Designing a minibinder against LSm3

The target was the U6 snRNA-associated Sm-like protein LSm3: MADETEQVPAINVKEPLDLIRLSLDERIYVKMRNERELRGRLHAYDQHLNMVLGEAEETVTTVEIDEETYEEVYRTTKRNISMLFVRGDGVILVSPPSMRAPI

The starting design was a helical minibinder of 92 residues: SKKVKKKVYKFLKEVMEELLELEDEIKTPKYRRKLRKLREEAMEVFNEAIDELEEEIEEAEDNEELLEDLAFLKRVRNVMRRFFKQKKKEAQ

Here is the predicted structure of the unmutated complex.
């Protein structure tokens, strides 16, 4: 019963797919390339991490350099998207949503 | 297969773009006609994709990935069926 598979190299277990399977029909968090984050209900997925999210919130962060102060200015934009197809080749991380309501 | 899933991906993108362009007109006959047309096209795309995949499964010796692709397509078809039903309600 103990994790006898600990001798199996971590890379030949598809841990992201196991987590995603358990999250079907639940809300999930997806970190994408290009500072794009998604939160939505996982309606469907495949073995390449292509996913369909519903009731999704997209957050995009951009960085600009203030020409006068030379400081980095971070801007975030949020969008609500009723149905979104996610390309698996852009996915960095998938997890259960970890956001907590303020106090 | 990969070709079949790519066809579905392209179609979903087109559906969402077209409906977004008409979002300001959601309570119009124009929107309702477009929605009905897109729904009809969607079911054809999914049914053709599913039929093609089922044929590949019958011919393949190792069809585990194909069965996963089939489950994926059937699930997305159901999701889109509900999406169109919800949009029809919003457009009334």
């Amino acid at each position: 019963m103990a994790d006898e598979t600990e001798q199996v190299p971590a890379i030949n277990v598809k841990e992201p797919l196991d987590l995603i399977r358990l999250s079907l029909d639940e809300r999930i968090y997806v970190k994408m390339r290009n500072e794009r984050e998604l939160r939505g209900r996982l309606h469907a997925y495949d073995q390449h991490l292509n996913m369909v999210l519903g009731e999704a919130e997209e957050t995009v962060t951009t960085v600009e350099i203030d020409e006068e102060t030379y400081e980095e200015v971070y801007r975030t934009t949020k969008r609500n998207i009723s149905m979104l197809f996610v390309r698996g080749d852009g996915v960095i991380l998938v997890s259960p949503p970890s956001m907590r309501a303020p106090i | 297969s990969k070709k079949v899933k790519k066809k579905v991906y392209k179609f979903l993108k087109e559906v969402m773009e077209e409906l977004l362009e008409l979002e300001d007109e959601i309570k119009t006959p124009k929107y309702r006609r477009k929605l009905r047309k897109l729904r009809e096209e969607a079911m054809e795309v999914f049914n053709e994709a599913i039929d093609e995949l089922e044929e590949e499964i019958e011919e393949a010796e190792d069809n585990e990935e194909l069965l996963e692709d089939l489950a994926f397509l059937k699930r997305v078809r159901n999701v889109m069926r509900r999406f169109f039903k919800q949009k029809k309600k919003e457009a009334q």

The site lay mostly on the target's strands. It combined hydrophobic residues, including Val52, Met83 and Phe85, with charged ones, including Asp25, Asp46 and, in a loop, Arg87. The binder faced it with helices 1 and 3. All structures and binding changes described here were computed, not measured.

The first trial, Lys87Ala, shortened a helix 3 lysine that grazed target Ser82. Its predicted effect on binding was neutral. Alanine made no lasting contact, and binder Asp69 lost its hydrogen bond to target Gln47, suggesting that neither interaction mattered much. The start remained the best design so far, and so the base for further mutations.

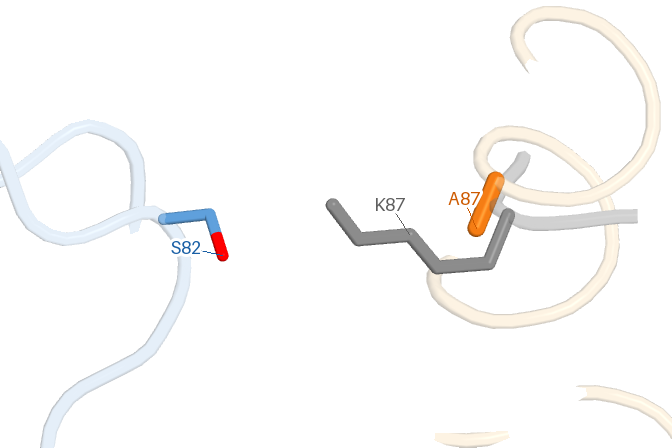
Lys87Ala is shown near target Ser82, with the old side chain gray, the new one orange and target residues blue. In every panel, a dashed line is a polar contact in that particular model; the text follows the consensus of the predictions, so the two can differ.

Phe72Leu replaced a helix 3 ring that rested against target Ala44, Tyr45 and Asp46. What followed for predicted binding was severe impairment. The variant could not be placed reliably on the target. Leucine is hydrophobic but lacks a broad, flat face, so hydrophobicity alone seemed insufficient here.

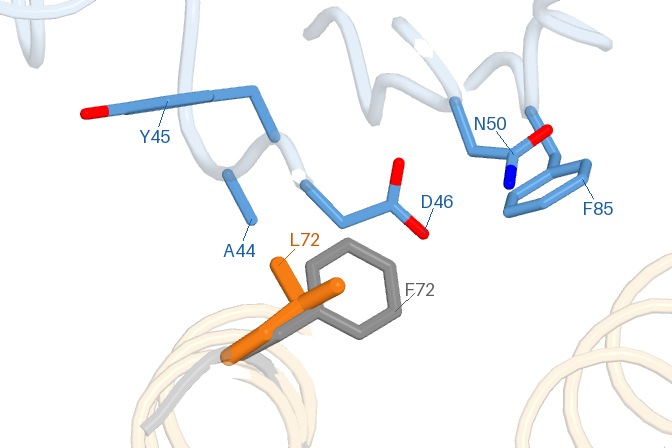
Phe72Leu is overlaid on the earlier pose beside target Ala44, Tyr45 and Asp46.

In helix 1, Lys5Arg changed a residue that formed a salt bridge with target Asp46. The computed outcome was no real change in binding. Arginine kept the bridge, as its positive charge would suggest, and added packing against target His48 to no evident benefit. Lysine stayed.

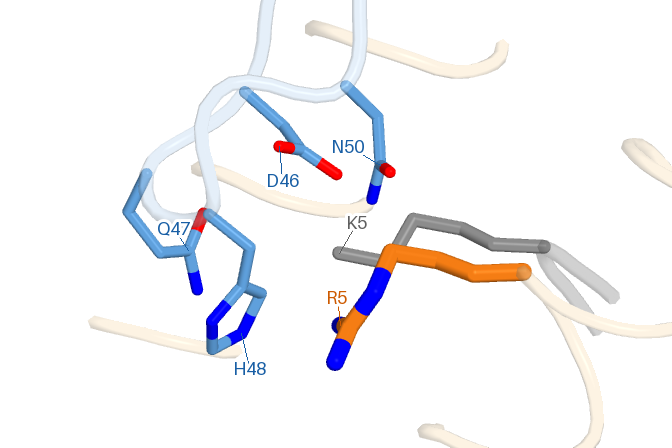
Lys5Arg is shown with target Asp46, Gln47, His48 and Asn50.

Glu65Asn altered a helix 3 glutamate that lay against target Gln47 and hydrogen-bonded to it. This variant was predicted to bind about the same and was not kept. The shorter, uncharged asparagine only brushed Gln47, so the original contact was probably dispensable.

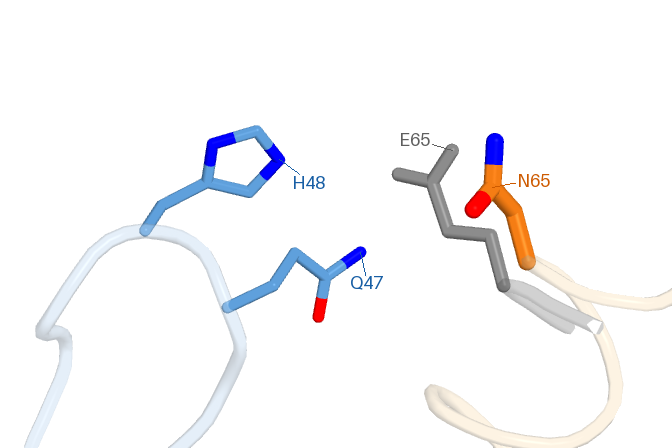
Glu65Asn appears beside target Gln47 and His48.

Phe83Pro exchanged a helix 3 ring that touched target Met83. The mutation appeared to compromise modelled binding, and no dependable arrangement of the complex emerged. Proline removes both the ring and the backbone hydrogen-bond donor a helix uses, and either loss could have been responsible.

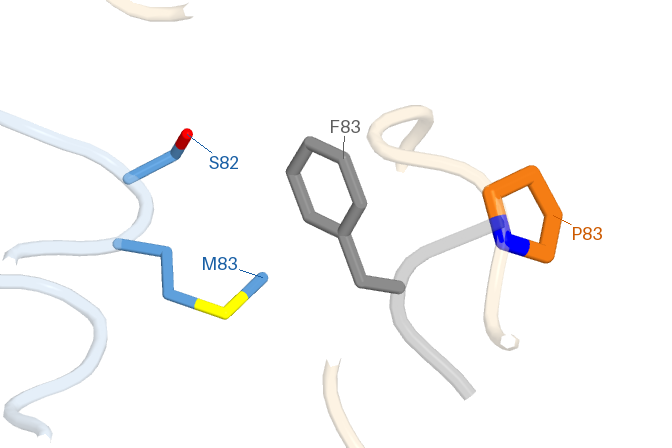
Binder Phe83Pro is drawn with target Ser82 and Met83.

Val79Met lengthened a helix 3 side chain that sat against target His43 and Met83. It made predicted binding much weaker, leaving the binder's placement uncertain. The compact valine may have filled a space too shallow for methionine.

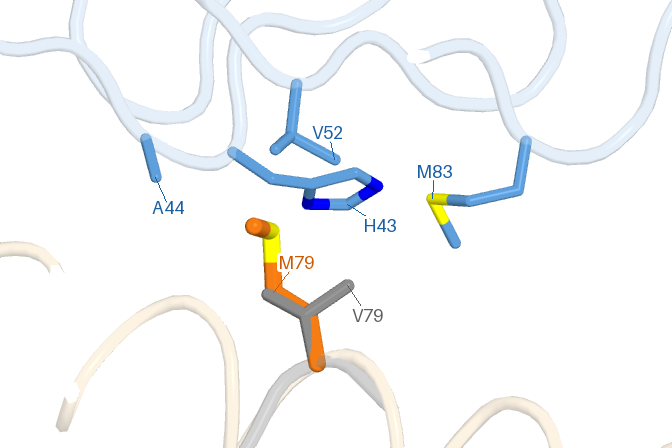
Val79Met is overlaid on the earlier pose near target His43 and Met83.

Phe72Ser put a small polar residue where the binder's ring met target Ala44, Tyr45 and Asp46. The computed effect was detrimental, with no clear binding geometry. Lost packing was the likely cause, though the contacts did not explain why serine cost less than leucine.

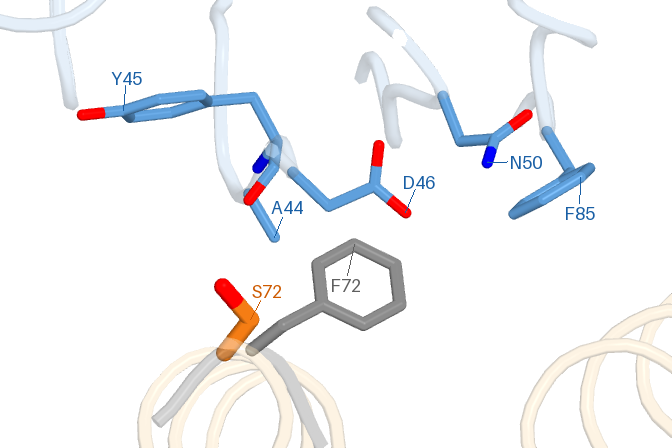
Phe72Ser is superimposed on the earlier pose with target Ala44, Tyr45 and Asp46.

Arg75Ile changed a helix 3 arginine that lay along target Leu24, His43 and Ala44 and formed a salt bridge with Asp25. Predicted binding was impaired, and the new contacts could not be assigned. Being shorter and uncharged, isoleucine presumably gave up both the reach and the charge pairing.

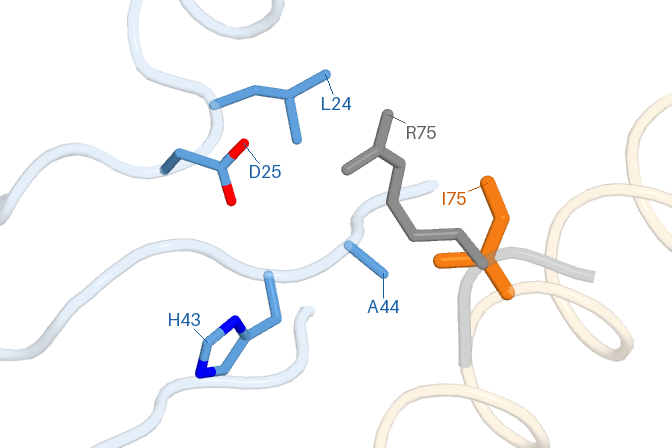
Arg75Ile is shown among target Leu24, Asp25, His43 and Ala44.

Phe72Asp substituted an acid for the binder's ring over target Ala44, Tyr45 and Asp46. The outcome was a large predicted loss of binding, without a trustworthy pose. Besides sacrificing packing, the mutation probably brought a negative charge close to that of target Asp46.

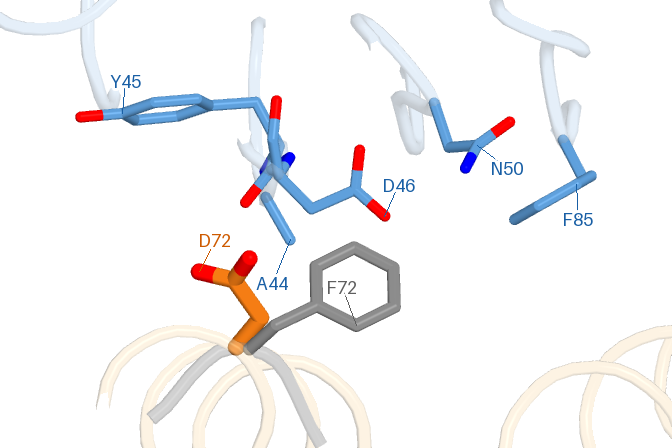
Phe72Asp is overlaid on the earlier pose near target Ala44, Tyr45 and Asp46.

Lys87Arg returned to the binder lysine that skimmed target Ser82. The variant was expected to bind about as well as the start. Arginine formed a hydrogen bond to Ser82, but such a bond may gain little when water could serve equally well. It was not adopted.

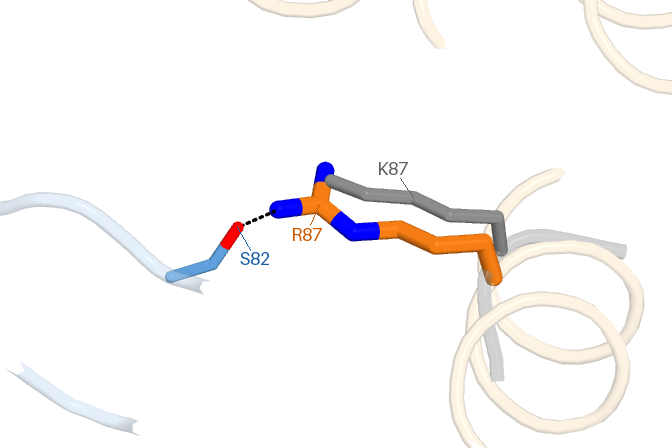
Binder Lys87Arg appears next to target Ser82.

Arg75Glu reversed the charge of the binder residue that paired with target Asp25 and touched Leu24, His43 and Ala44. It appeared to compromise computed binding severely, and no settled placement was found. Repulsion from Asp25 could explain why glutamate fared worse than the neutral isoleucine.

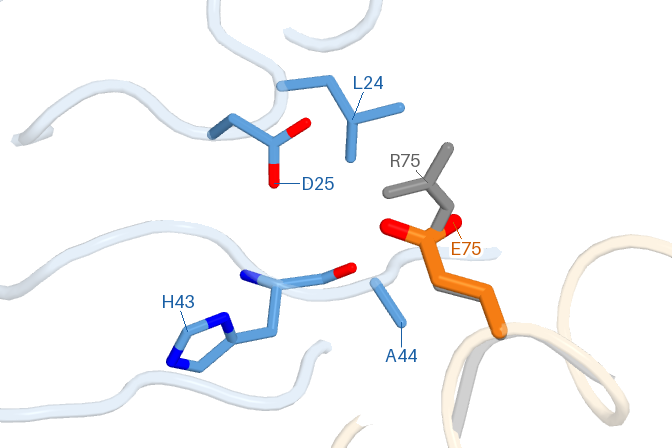
Arg75Glu is superimposed on the earlier pose with target Leu24, Asp25, His43 and Ala44.

Val76Trp enlarged the helix 3 residue in contact with target Val52. It made modelled binding far weaker, and the complex was poorly defined. The bulky indole probably could not fit where the two valines had met. The start was still the best design so far.

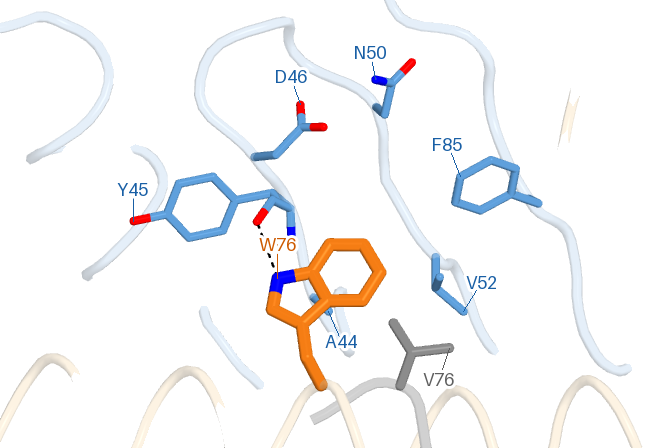
Val76Trp is drawn with target residues including Val52 and Phe85.

Lys13Glu reversed a helix 1 charge that had no consistent contact with the target. Its predicted effect on binding was favorable. Glutamate made only glancing contact with target Phe85 and Arg87, so the gain may have come from replacing a positive charge with a negative one near that arginine. This variant became the best design so far.

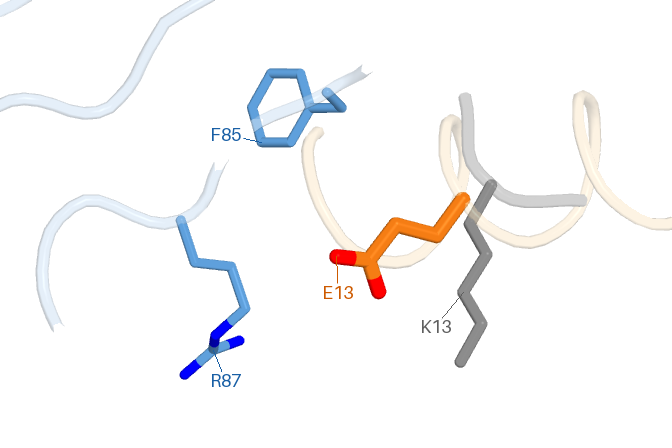
Lys13Glu is shown beside target Phe85 and Arg87.

That design was then changed by Tyr9Ile, at a helix 1 tyrosine now lying against target Asn50 and Phe85. A large enhancement of predicted binding followed. Isoleucine kept the Phe85 contact, while binder Glu13 gained packing against target Arg87, binder Met16 reached target Leu84, and binder Lys87 hydrogen-bonded to target Ser82. The smaller side chain may have let the binder settle closer. Lys13Glu+Tyr9Ile was carried forward.

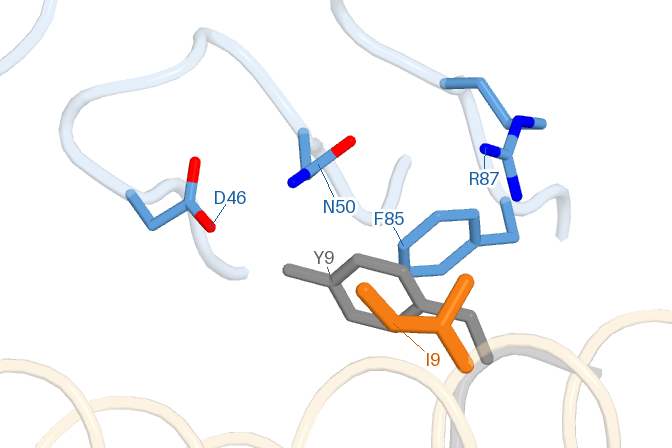
Tyr9Ile appears with target Asp46, Asn50, Phe85 and Arg87.

On this background, Phe72Thr replaced the binder ring that still covered target Ala44, Tyr45 and Asp46. The computed outcome was a large loss of binding, with no reliable fit. Small, polar threonine probably could not cover that surface, and the helix 1 mutations did not compensate.

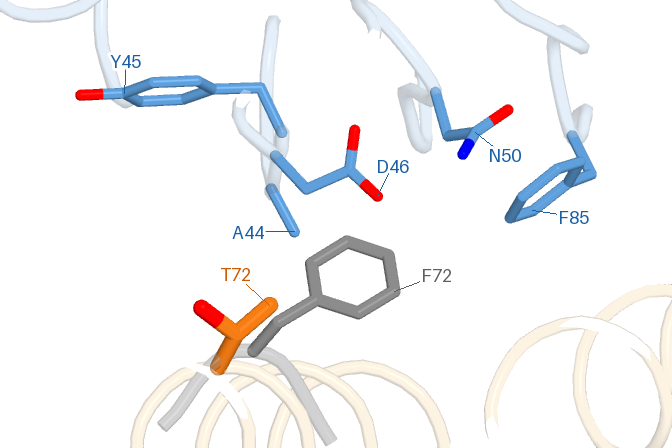
Phe72Thr is overlaid on the earlier pose beside target Ala44, Tyr45 and Asp46.

Lys87Leu exchanged the binder lysine now hydrogen-bonded to target Ser82. The variant was predicted to bind about the same, and lysine stayed. Leucine had no stable contact, although binder Phe83 now touched Ser82. As with alanine and arginine, the result suggested that this position contributed little.

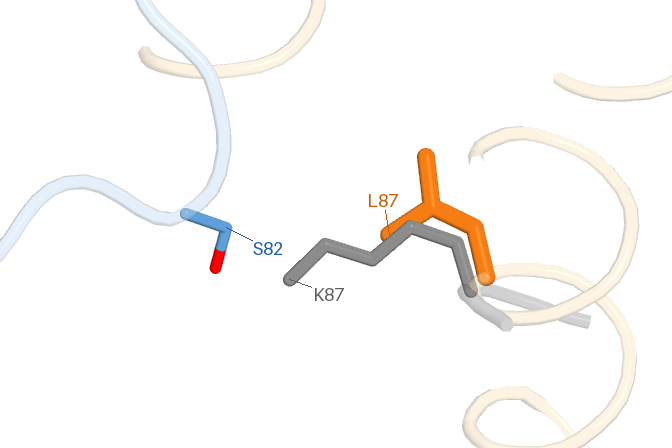
Binder Lys87Leu is drawn near target Ser82.

Phe72Ile put a branched hydrocarbon in place of the binder's ring against target Ala44, Tyr45 and Asp46. It appeared to compromise modelled binding greatly, leaving the interface unresolved. Together with the other replacements here, it pointed to a need for the ring's size and flat shape.

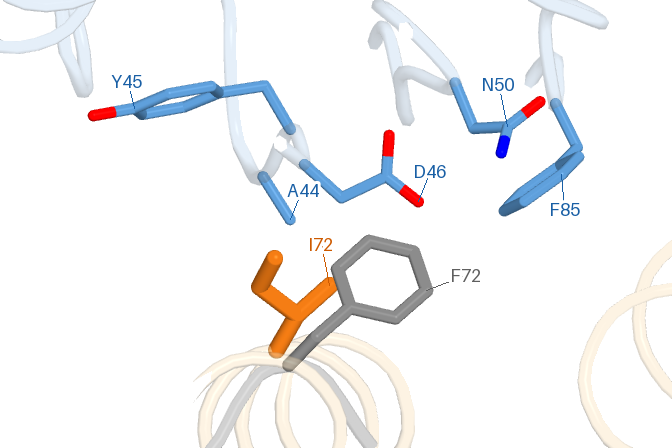
Phe72Ile is shown with target Ala44, Tyr45 and Asp46.

Met16Phe changed a helix 1 residue that spanned target Met83, Leu84 and Phe85. It made predicted binding stronger. Phenylalanine touched the same residues, and binder Lys5 gained packing against target Asp46. A broad, rigid ring plausibly covered this hydrophobic stretch more fully than flexible methionine. The mutation joined the best design so far.

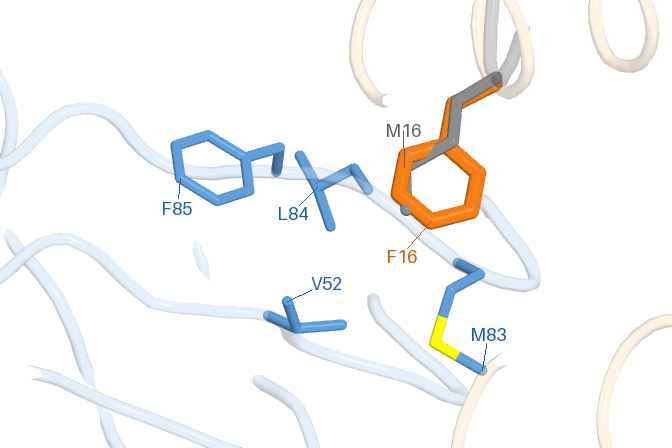
Met16Phe appears among target Val52, Met83, Leu84 and Phe85.

Phe16Val swapped that ring over target Met83, Leu84 and Phe85 for a short side chain. The predicted effect was detrimental, so phenylalanine stayed. Valine retained Met83 and Phe85 but lost Leu84, and binder Ile9 shifted from target Phe85 to Asn50. Binder Val76 picked up Phe85 and binder Glu65 hydrogen-bonded to target Gln47, apparently without making up for the reduced coverage.

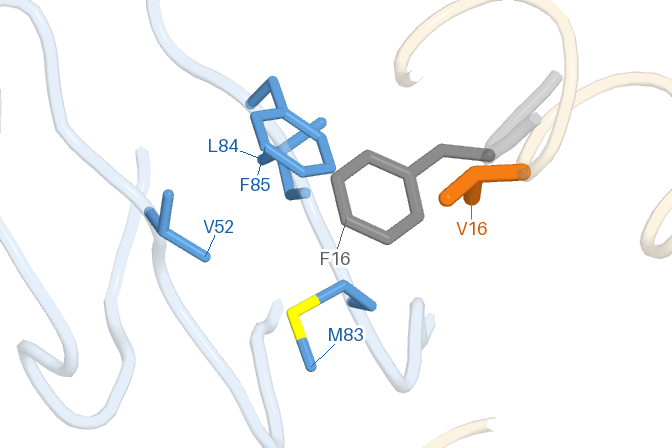
Phe16Val is shown among target Val52, Met83, Leu84 and Phe85.

The best design overall, predicted to bind far better than the start and with a confidently modelled interface, was Tyr9Ile+Lys13Glu+Met16Phe: SKKVKKKVIKFLEEVFEELLELEDEIKTPKYRRKLRKLREEAMEVFNEAIDELEEEIEEAEDNEELLEDLAFLKRVRNVMRRFFKQKKKEAQ

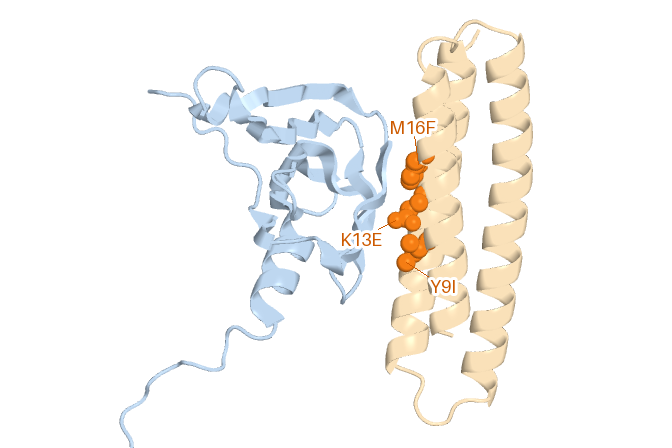
The final complex shows the target in pale blue and the binder in pale orange, with side chains that differ from the start as orange spheres.

Taken together, the predictions favored closely fitted hydrophobic side chains flanked by complementary charges. On binder helix 3, that meant aromatic Phe72 over target Ala44, Tyr45 and Asp46, compact Val76 against target Val52, and Val79 and Phe83 against target Met83. On helix 1, it meant aliphatic Ile9 and the unvaried Leu12 against target Phe85, with aromatic Phe16 across target Met83, Leu84 and Phe85. Binder Lys5, Glu13 and Arg75 formed salt bridges with target Asp46, Arg87 and Asp25, respectively, and arginine served as well as lysine at position 5.

Binder positions 65 and 87 tolerated the mutations tried. The predictions argued against losing the ring at 72, adding bulk at 76 or 79, placing proline at 83, and removing or reversing the charge at 75. They also disfavored tyrosine at 9, lysine at 13 and a short side chain at 16.